The target is the Lmo1163 protein from Bacillota.

Target sequence: MFMAKITGSVVSTKKEDSLTGKKLMIVQPVDANGEHVRSEEVACDSVGAGIGEYVLVARGNAARSVFAEPNSAIDSAIIAIVDSFDK

Starting binder: SEEETEKLREQLIEAFKNAPKGPGYLVKITVTYNGKPMTMRVRPSGNFPEEIIEELVEFFKEFLQ

Here is the predicted structure of the unmutated complex.
């Protein structure tokens, strides 16, 4: 699990994304100071997060458990929007 | 400390247990670890996955050292 900033979304012409309510977002992994720690990656949004928001991202089986689907194609899921923290 | 870790785990469990359930709801939760609060919005699940709780606990332990 890691913190990231949402930097974009994946544009889809498929109606499946709008029908399922799931969106693919581009996330930039960050540390507690907001410094980039790795390359951007794609995560499936489960919370309706917006661009510029900070989020927590689960990976692997934890990510798949969020969506209640036996779908192995989901490797990363946005599970929380971070509103504030003290370091 | 393991005591602070257990307090964090209990805070997370209680927040999700008491959260309203339903599609479209996000729940704002605040947890404290080592005297440091974090506030976040999450989508509660009916069967609150233990895997998510343990990943959050480990995240806080590493993130707020």
């Amino acid at each position: 699990m890691f913190m990231a900033k949402i930097t974009g979304s994946v544009v889809s012409t498929k109606k499946e994304d709008s029908l399922t309510g799931k969106k693919l977002m581009i996330v930039q992994p960050v540390d507690a100071n907001g410094e980039h720690v790795r390359s951007e990656e794609v995560a499936c949004d489960s919370v309706g997060a917006g661009i510029g928001e900070y989020v927590l991202v689960a990976r692997g089986n934890a990510a798949r458990s969020v969506f209640a689907e036996p779908n192995s194609a989901i490797d990363s899921a946005i599970i929380a929007i971070v509103d504030s923290f003290d370091k | 400390s393991e005591e602070e870790t257990e307090k964090l785990r209990e805070q997370l469990i209680e927040a999700f247990k008491n959260a309203p359930k339903g599609p479209g709801y996000l729940v704002k939760i605040t947890v404290t670890y080592n005297g440091k609060p974090m506030t976040m919005r999450v989508r509660p699940s009916g069967n609150f996955p233990e895997e998510i709780i343990e990943e959050l606990v480990e995240f806080f332990k590493e993130f707020l050292q």

All structures here are computer models, and every effect on binding is predicted from them rather than measured.

## Candidate 1

The binder receives p.Tyr33Phe, p.Val42Ala, p.Gly46Leu and p.Pro49Asn. Val42 rests on target Ala80 and Pro49 grazes target Ser65; the others make no lasting contact. Predicted affinity is essentially unchanged, so the starting design remains the parent. Ala42 loosens its contact while Leu46 reaches target Val66 and Ile79, so loss and gain may cancel.

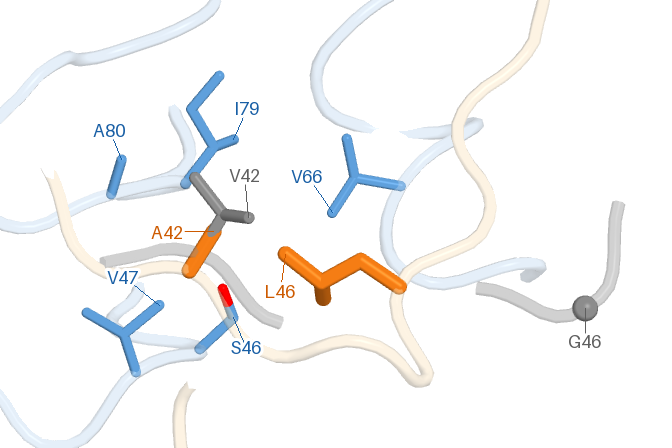
Mutations p.Val42Ala and p.Gly46Leu (old side chains gray, new orange) with target Val66, Ile79 and Ala80 (blue). Dashes in these pictures mark polar contacts in a single prediction; only those that persist from model to model count as bonds in the text.

## Candidate 2

Mutations p.Leu26Phe, p.Lys36Glu and p.Phe59Asp replace residues touching, respectively, target Val47, Lys87 and a hydrophobic patch of Met1, Phe2, Met3 and Leu56. Predicted affinity decreases sharply. No reliable binding pose emerges; a carboxylate facing that patch is a plausible cause.

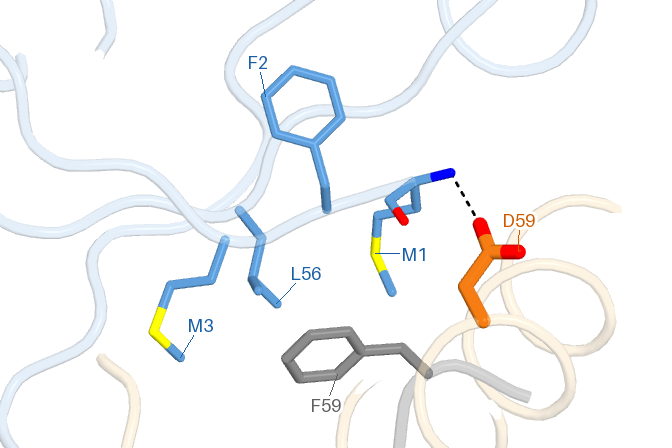
Mutation p.Phe59Asp with target Met1, Phe2, Met3 and Leu56.

## Candidate 3

This candidate carries p.Leu26Gln, p.Lys28Asn and p.Leu56Arg. Binder Leu26 meets target Val47, Lys28 brushes target Asp83, and binder Leu56 lies against target Met1. Predicted affinity decreases. Gln26 only skims target Val47 and Ile81, while Arg56 still reaches Met1. Polar side chains probably suit these nonpolar partners less well than leucine.

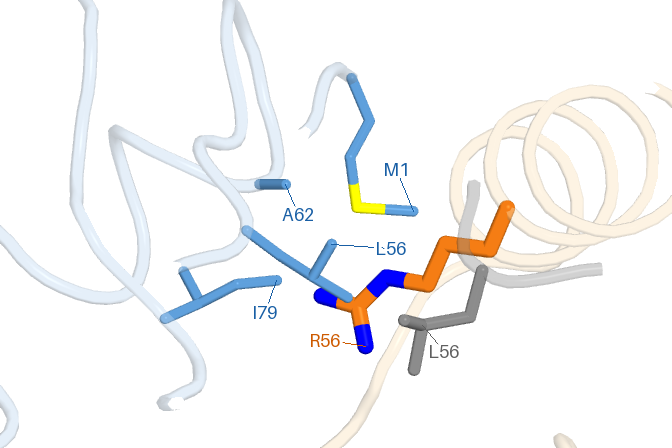
Mutation p.Leu56Arg with target Met1, Leu56 and Ala62.

## Candidate 4

Next are p.Leu26Tyr, p.Pro37Leu and p.Arg43His. Leu26 contacts target Val47, while Pro37 and Arg43 hydrogen-bond to the target backbone at Asp86 and Ser46. Predicted affinity holds steady, and the parent stays. Leu37 keeps the Asp86 bond, His43 leans on Val47, and Tyr26 bonds to Val47's backbone, perhaps offsetting the lost Ser46 bond.

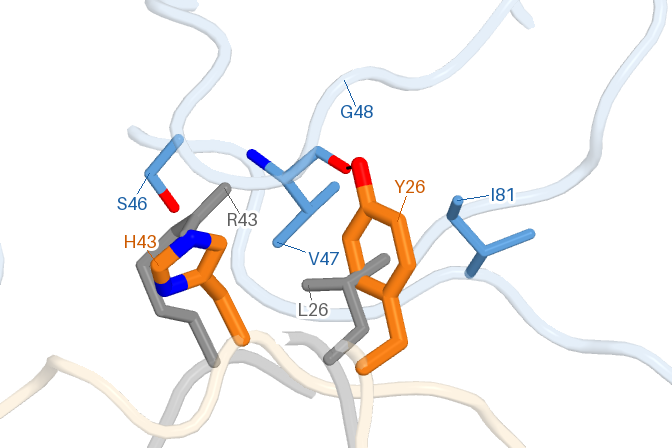
Mutations p.Arg43His and p.Leu26Tyr with target Ser46 and Val47.

## Candidate 5

Here p.Met40Ile and p.Arg43Ala alter second-strand residues contacting target Ala80 and Ser46, and p.Phe59Ile alters the second helix at the target's Met1 patch. There is no appreciable change in predicted affinity, and nothing is kept. Ala43 loses the hydrogen bond, Ile40 adds target Val82, and Ile59 covers the same patch, suggesting that an aromatic ring is dispensable there.

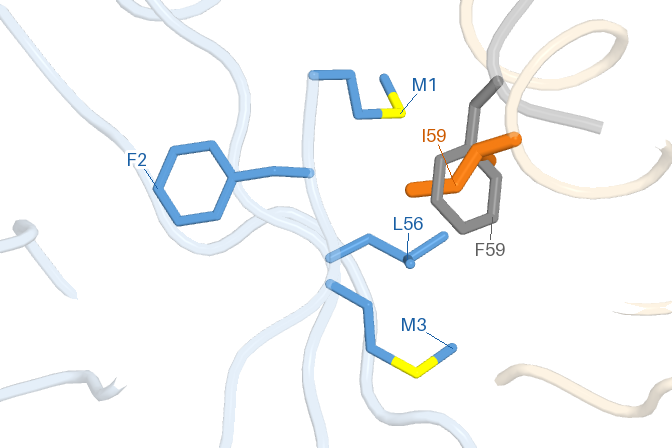
Mutation p.Phe59Ile with target Met1, Phe2, Met3 and Leu56.

## Candidate 6

Mutations p.Lys36Trp, p.Ile52Trp and p.Phe59Tyr enlarge residues lying on target Lys87, on helical Ala62 and Val66, and on the Met1 patch, respectively. Predicted affinity decreases steeply. The old contacts persist and both tryptophans add hydrogen bonds to the target backbone, so the contacts do not explain the loss.

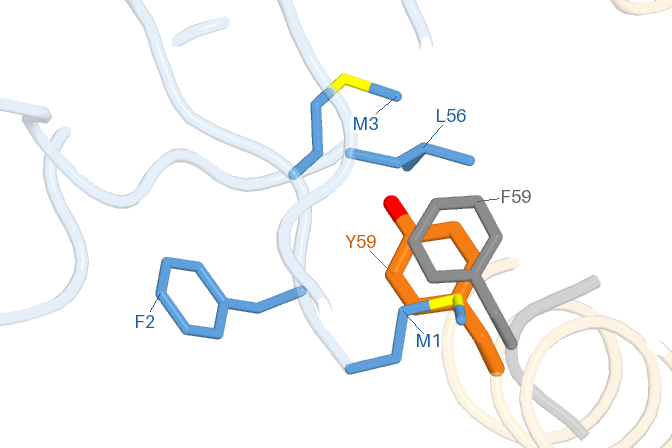
Mutation p.Phe59Tyr with target Met1, Phe2, Met3 and Leu56.

## Candidate 7

The mutations are p.Thr39Ile, p.Pro44Ala and p.Pro49Thr. Thr39 pairs backbone to backbone with target Asp83 and Ser84, Pro44 has no stable contact, and Pro49 grazes target Ser65. Predicted affinity increases, making this the parent. Thr49 hydrogen-bonds to Ser65, and Ile39 pairs with target Asp86, suggesting that the strand slides by two residues. Removing Pro44, which lacks a backbone NH, may favor this register.

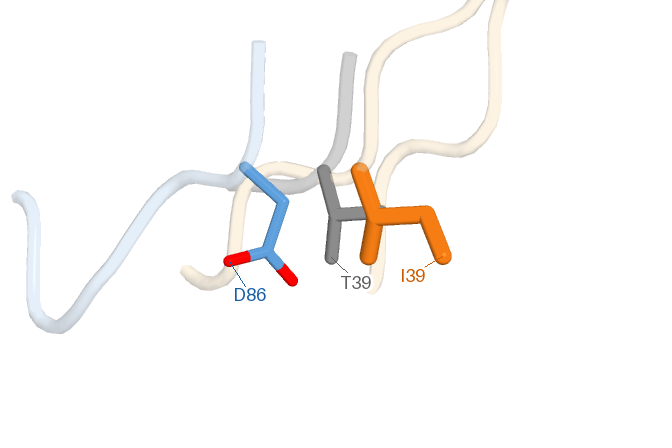
Mutation p.Thr39Ile with target Asp86, the old binder overlaid on the new pose.

## Candidate 8

Of the sites changed by p.Leu12Ile, p.Gly24Leu, p.Pro37Ser and p.Ser45Ile, only the last two touch the target, lightly: Pro37 near Asp86, Ser45 near Val47. An increase in predicted affinity carries all four mutations forward. Loop residues Leu24 and Ile45 settle on target Val47 and Val66, respectively, probably burying more nonpolar surface.

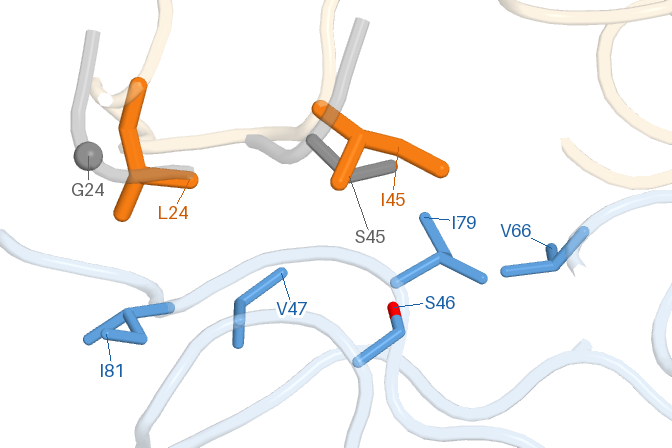
Mutations p.Ser45Ile and p.Gly24Leu with target Val47, Val66 and Ile79.

## Candidate 9

This candidate combines p.Tyr33Phe, p.Val42Ile and p.Glu50Lys. Only Val42 engages the target, at Ala80, Ile81 and Val82. Predicted affinity stays level, and the parent is retained. Ile42 has the same partners, so its extra carbon seems to add little.

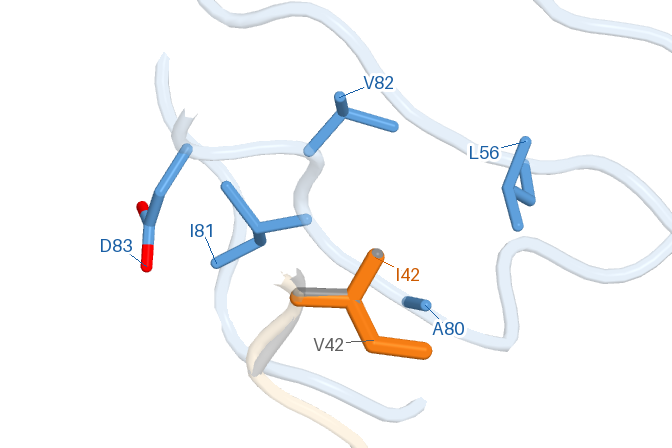
Mutation p.Val42Ile with target Ala80, Ile81 and Val82.

## Candidate 10

The parent receives p.Ile39Ala, p.Arg43Met and p.Glu55Asp. Ile39 pairs with target Asp86, Arg43 now forms salt bridges with target Glu53 and Asp83, and Glu55 bonds to the target backbone at Met1 and Arg59. Predicted affinity decreases greatly. The pose shifts, returning Ala39 to target Asp83 and Ser84. Neutral Met43 loses the salt bridges and the shorter Asp55 its hydrogen bonds; both losses probably contribute.

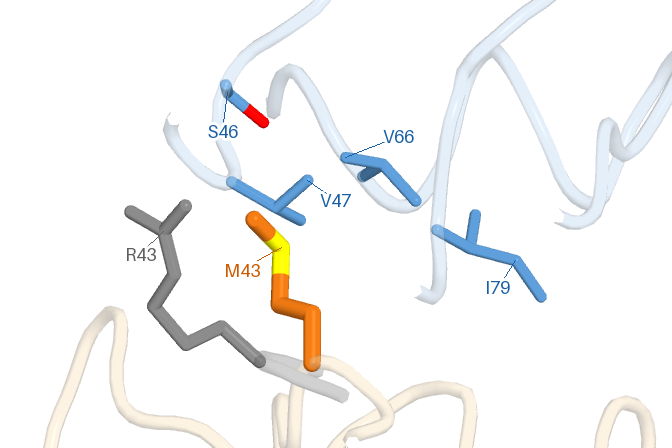
Mutation p.Arg43Met with target Ser46, Val47, Val66 and Ile79, the old binder overlaid on the new pose.

## Candidate 11

Here the mutations are p.Ala44Tyr, p.Leu56Ala, p.Phe59Trp and p.Leu64Gln. Ala44 sits on target Ala80, binder Leu56 and Phe59 cover the Met1 patch, and Leu64 has no regular partner. A large decrease in predicted affinity follows. In a shifted pose, Tyr44 disengages and Trp59 misses target Phe2 and Met3, suggesting that the resized side chains fit poorly.

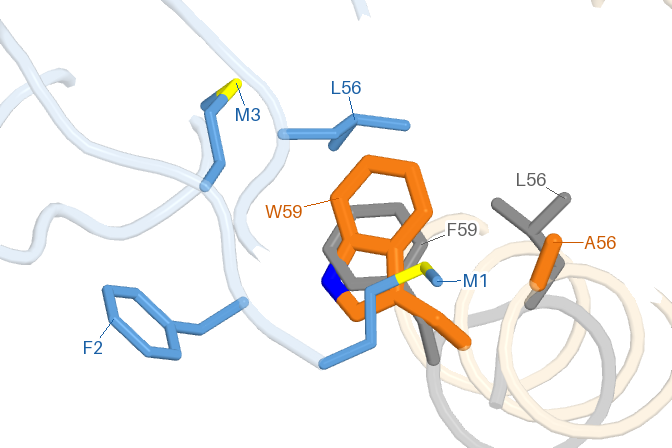
Mutations p.Phe59Trp and p.Leu56Ala with target Met1, Phe2, Met3 and Leu56.

## Candidate 12

Mutations p.Met40Phe, p.Val42Arg and p.Phe59Asp change residues resting on target Val82 and Phe85, on Ala80 through Val82, and on the Met1 patch, respectively. Predicted affinity decreases drastically. As with the earlier Asp59 candidate, no dependable pose is found, plausibly because burying charges against nonpolar surfaces is costly.

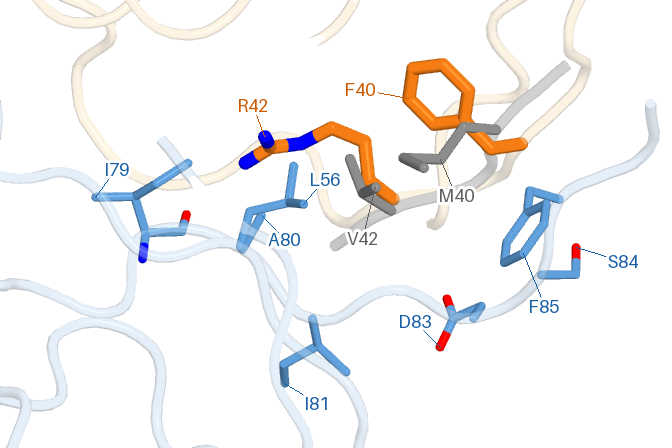
Mutations p.Met40Phe and p.Val42Arg with target Ala80, Ile81 and Phe85, the variant overlaid on the parent's pose.

## Candidate 13

Three reversions, p.Ile39Thr, p.Ala44Pro and p.Ile45Ser, accompany p.Phe48Ile. The outgoing residues contact target Asp86, Ala80, Val66 and Ile79, respectively. Predicted affinity decreases. Thr39 pairs with target Asp83 and Ser84 again and the other three disengage, consistent with the original register being less favorable.

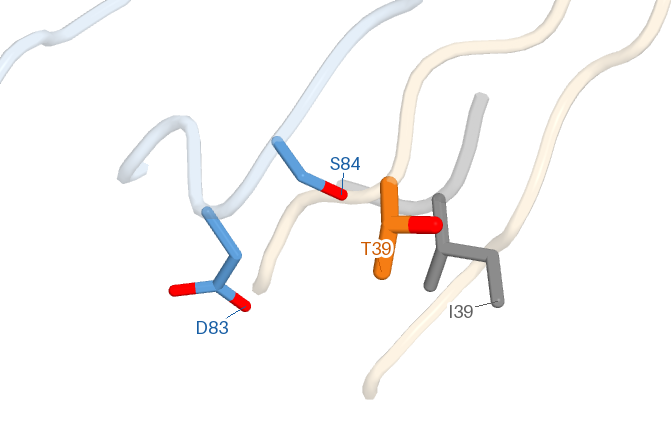
Mutation p.Ile39Thr with target Asp83 and Ser84, the old binder overlaid on the new pose.

## Candidate 14

Next come p.Val42Trp, p.Arg43Val, p.Ile45Tyr and p.Phe48Trp. Val42 lies along target Ala80 through Val82, Arg43 bridges target Glu53 and Asp83, and Ile45 and Phe48 meet target Val66 and Ile79. Predicted affinity decreases markedly. The pose moves, Val43 pairs with Ile79, and the salt bridges vanish, as does the bond to target Ser65. Lost charge and aromatic crowding are both plausible causes.

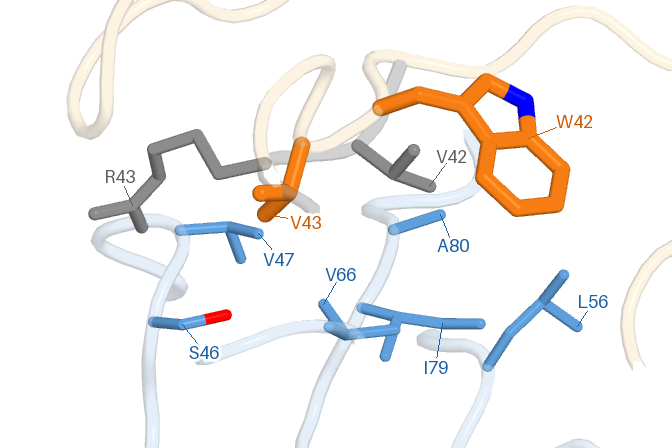
Mutations p.Arg43Val and p.Val42Trp with target Val47, Leu56 and Ile79, the old binder overlaid on the new pose.

## Candidate 15

This candidate introduces p.Gly46Gln, p.Phe48Ile and p.Phe63Met. Gly46 has no lasting contact, Phe48 touches target Ile79, and Phe63 meets target Met3, Ala32, Phe85 and Lys87. Predicted affinity increases, and this becomes the parent. Gln46 and Ile48 make no steady contact, while Met63 keeps Ala32 and a backbone bond to Lys87. The benefit may be indirect: binder Ile45 now nestles against Ile79 and pairs with its backbone, extending the strand pairing.

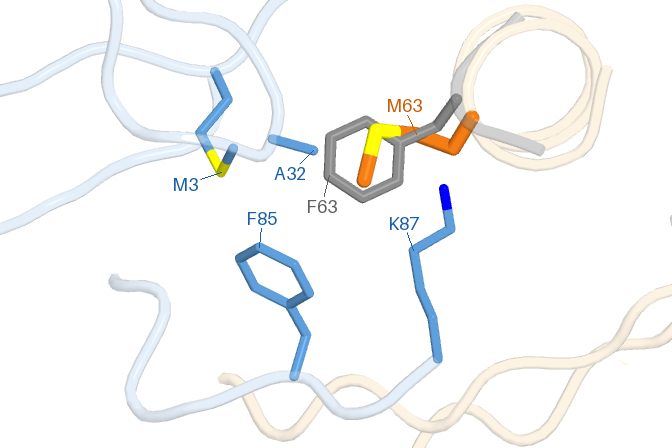
Mutation p.Phe63Met with target Met3, Ala32, Phe85 and Lys87.

## Candidate 16

The second strand takes p.Met40Phe, p.Arg43Phe and p.Ala44Val. Met40 covers target Val82 and Phe85, Arg43 bridges target Glu53 and Asp83, and Ala44 brushes target Ile79 and Ala80. Predicted affinity decreases sharply. Phe40 adds target Leu56 and Val44 presses on Ala80, but the salt bridges and binder Ile45's pairing with Ile79 disappear. Extra nonpolar contact apparently fails to replace them.

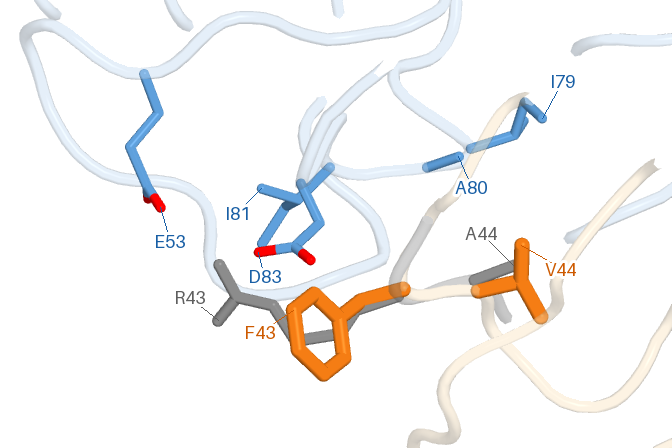
Mutations p.Arg43Phe and p.Ala44Val with target Glu53, Ala80 and Asp83.

## Candidate 17

The mutations are p.Ser37Tyr, p.Arg41Ser and p.Glu55Trp. Ser37 skims target Asp86 and Lys87, Arg41 pairs with target Asp83 and Ser84, and Glu55 bonds to target Met1 and Arg59. The result is a steep decrease in predicted affinity. Tyr37 rests on Lys87, Ser41 keeps its pairing, and Trp55 spreads onto the Met1 patch but loses Arg59. That loss may matter, as may removing a positive charge near Asp83.

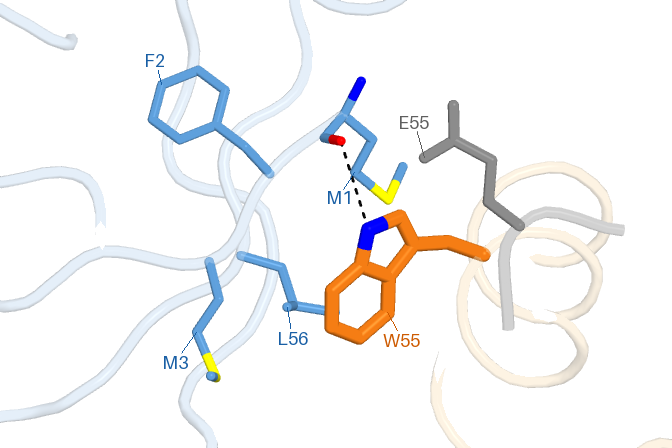
Mutation p.Glu55Trp with target Met1, Met3 and Leu56, the old binder overlaid on the new pose.

## Candidate 18

Here p.Leu24Tyr, p.Ser37Leu, p.Arg43His and p.Leu56Lys come together. The outgoing leucines touch target Val47 and Met1, Ser37 grazes target Asp86, and Arg43 holds its salt bridges. Predicted affinity decreases greatly. Tyr24 disengages, Lys56 stays on Met1, and Leu37 and His43 pair with target Asp86 and Ile79. The strand appears to slip back, possibly because arginine no longer anchors it.

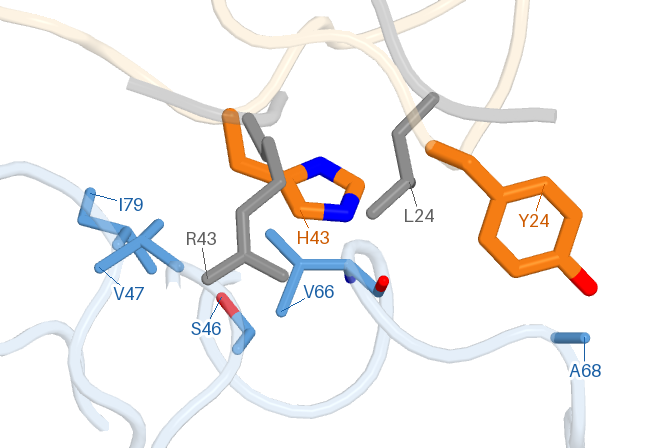
Mutations p.Arg43His and p.Leu24Tyr with target Val47, Val66 and Ile79, the old binder overlaid on the new pose.

## The resulting design

Candidate 15 is the best overall, with far higher predicted affinity than the start. It combines the mutations of candidates 7, 8 and 15.

Final binder: SEEETEKLREQIIEAFKNAPKGPLYLVKITVTYNGKSMIMRVRAIQNITEEIIEELVEFFKEMLQ

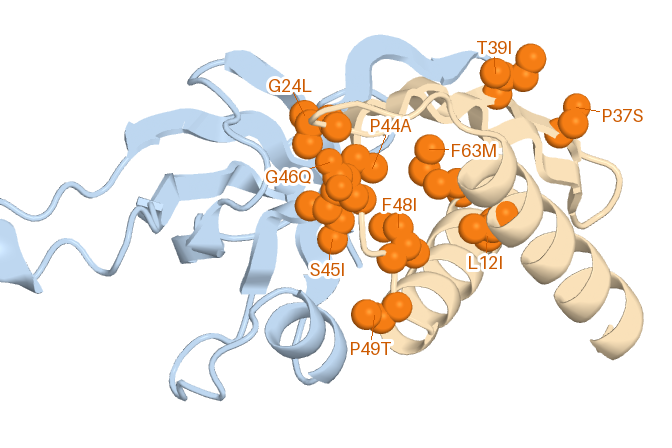
The final complex, target pale blue and binder pale orange, with side chains that differ from the start as orange spheres.

## What the predictions favor

Mutations always come in groups, so individual preferences are inferences. The predictions favor a binder strand whose backbone at 39, 41, 43 and 45 pairs along the target from Asp86 to Ile79. In this register, position 43 wants arginine, bridging target Glu53 and Asp83, although it is replaceable in the starting register. Moderately sized nonpolar residues suit binder positions 24, 38, 40, 42 and 45, with alanine at 44 and threonine at 49 for target Ser65.

On the binder's second helix, the models favor Ile52 against target Ala62, Glu55 bonding to the target backbone, Leu56 and Phe59 over the target's Met1 patch, and Met63 beside target Ala32. Isoleucine at 59 appears tolerated in the starting design.

The predictions argue against charges at binder positions 42, 56 and 59, tyrosine or tryptophan at 59, tryptophan at 42, 52 or 55, and changes that remove Arg43's salt bridges or return the strand to its original register.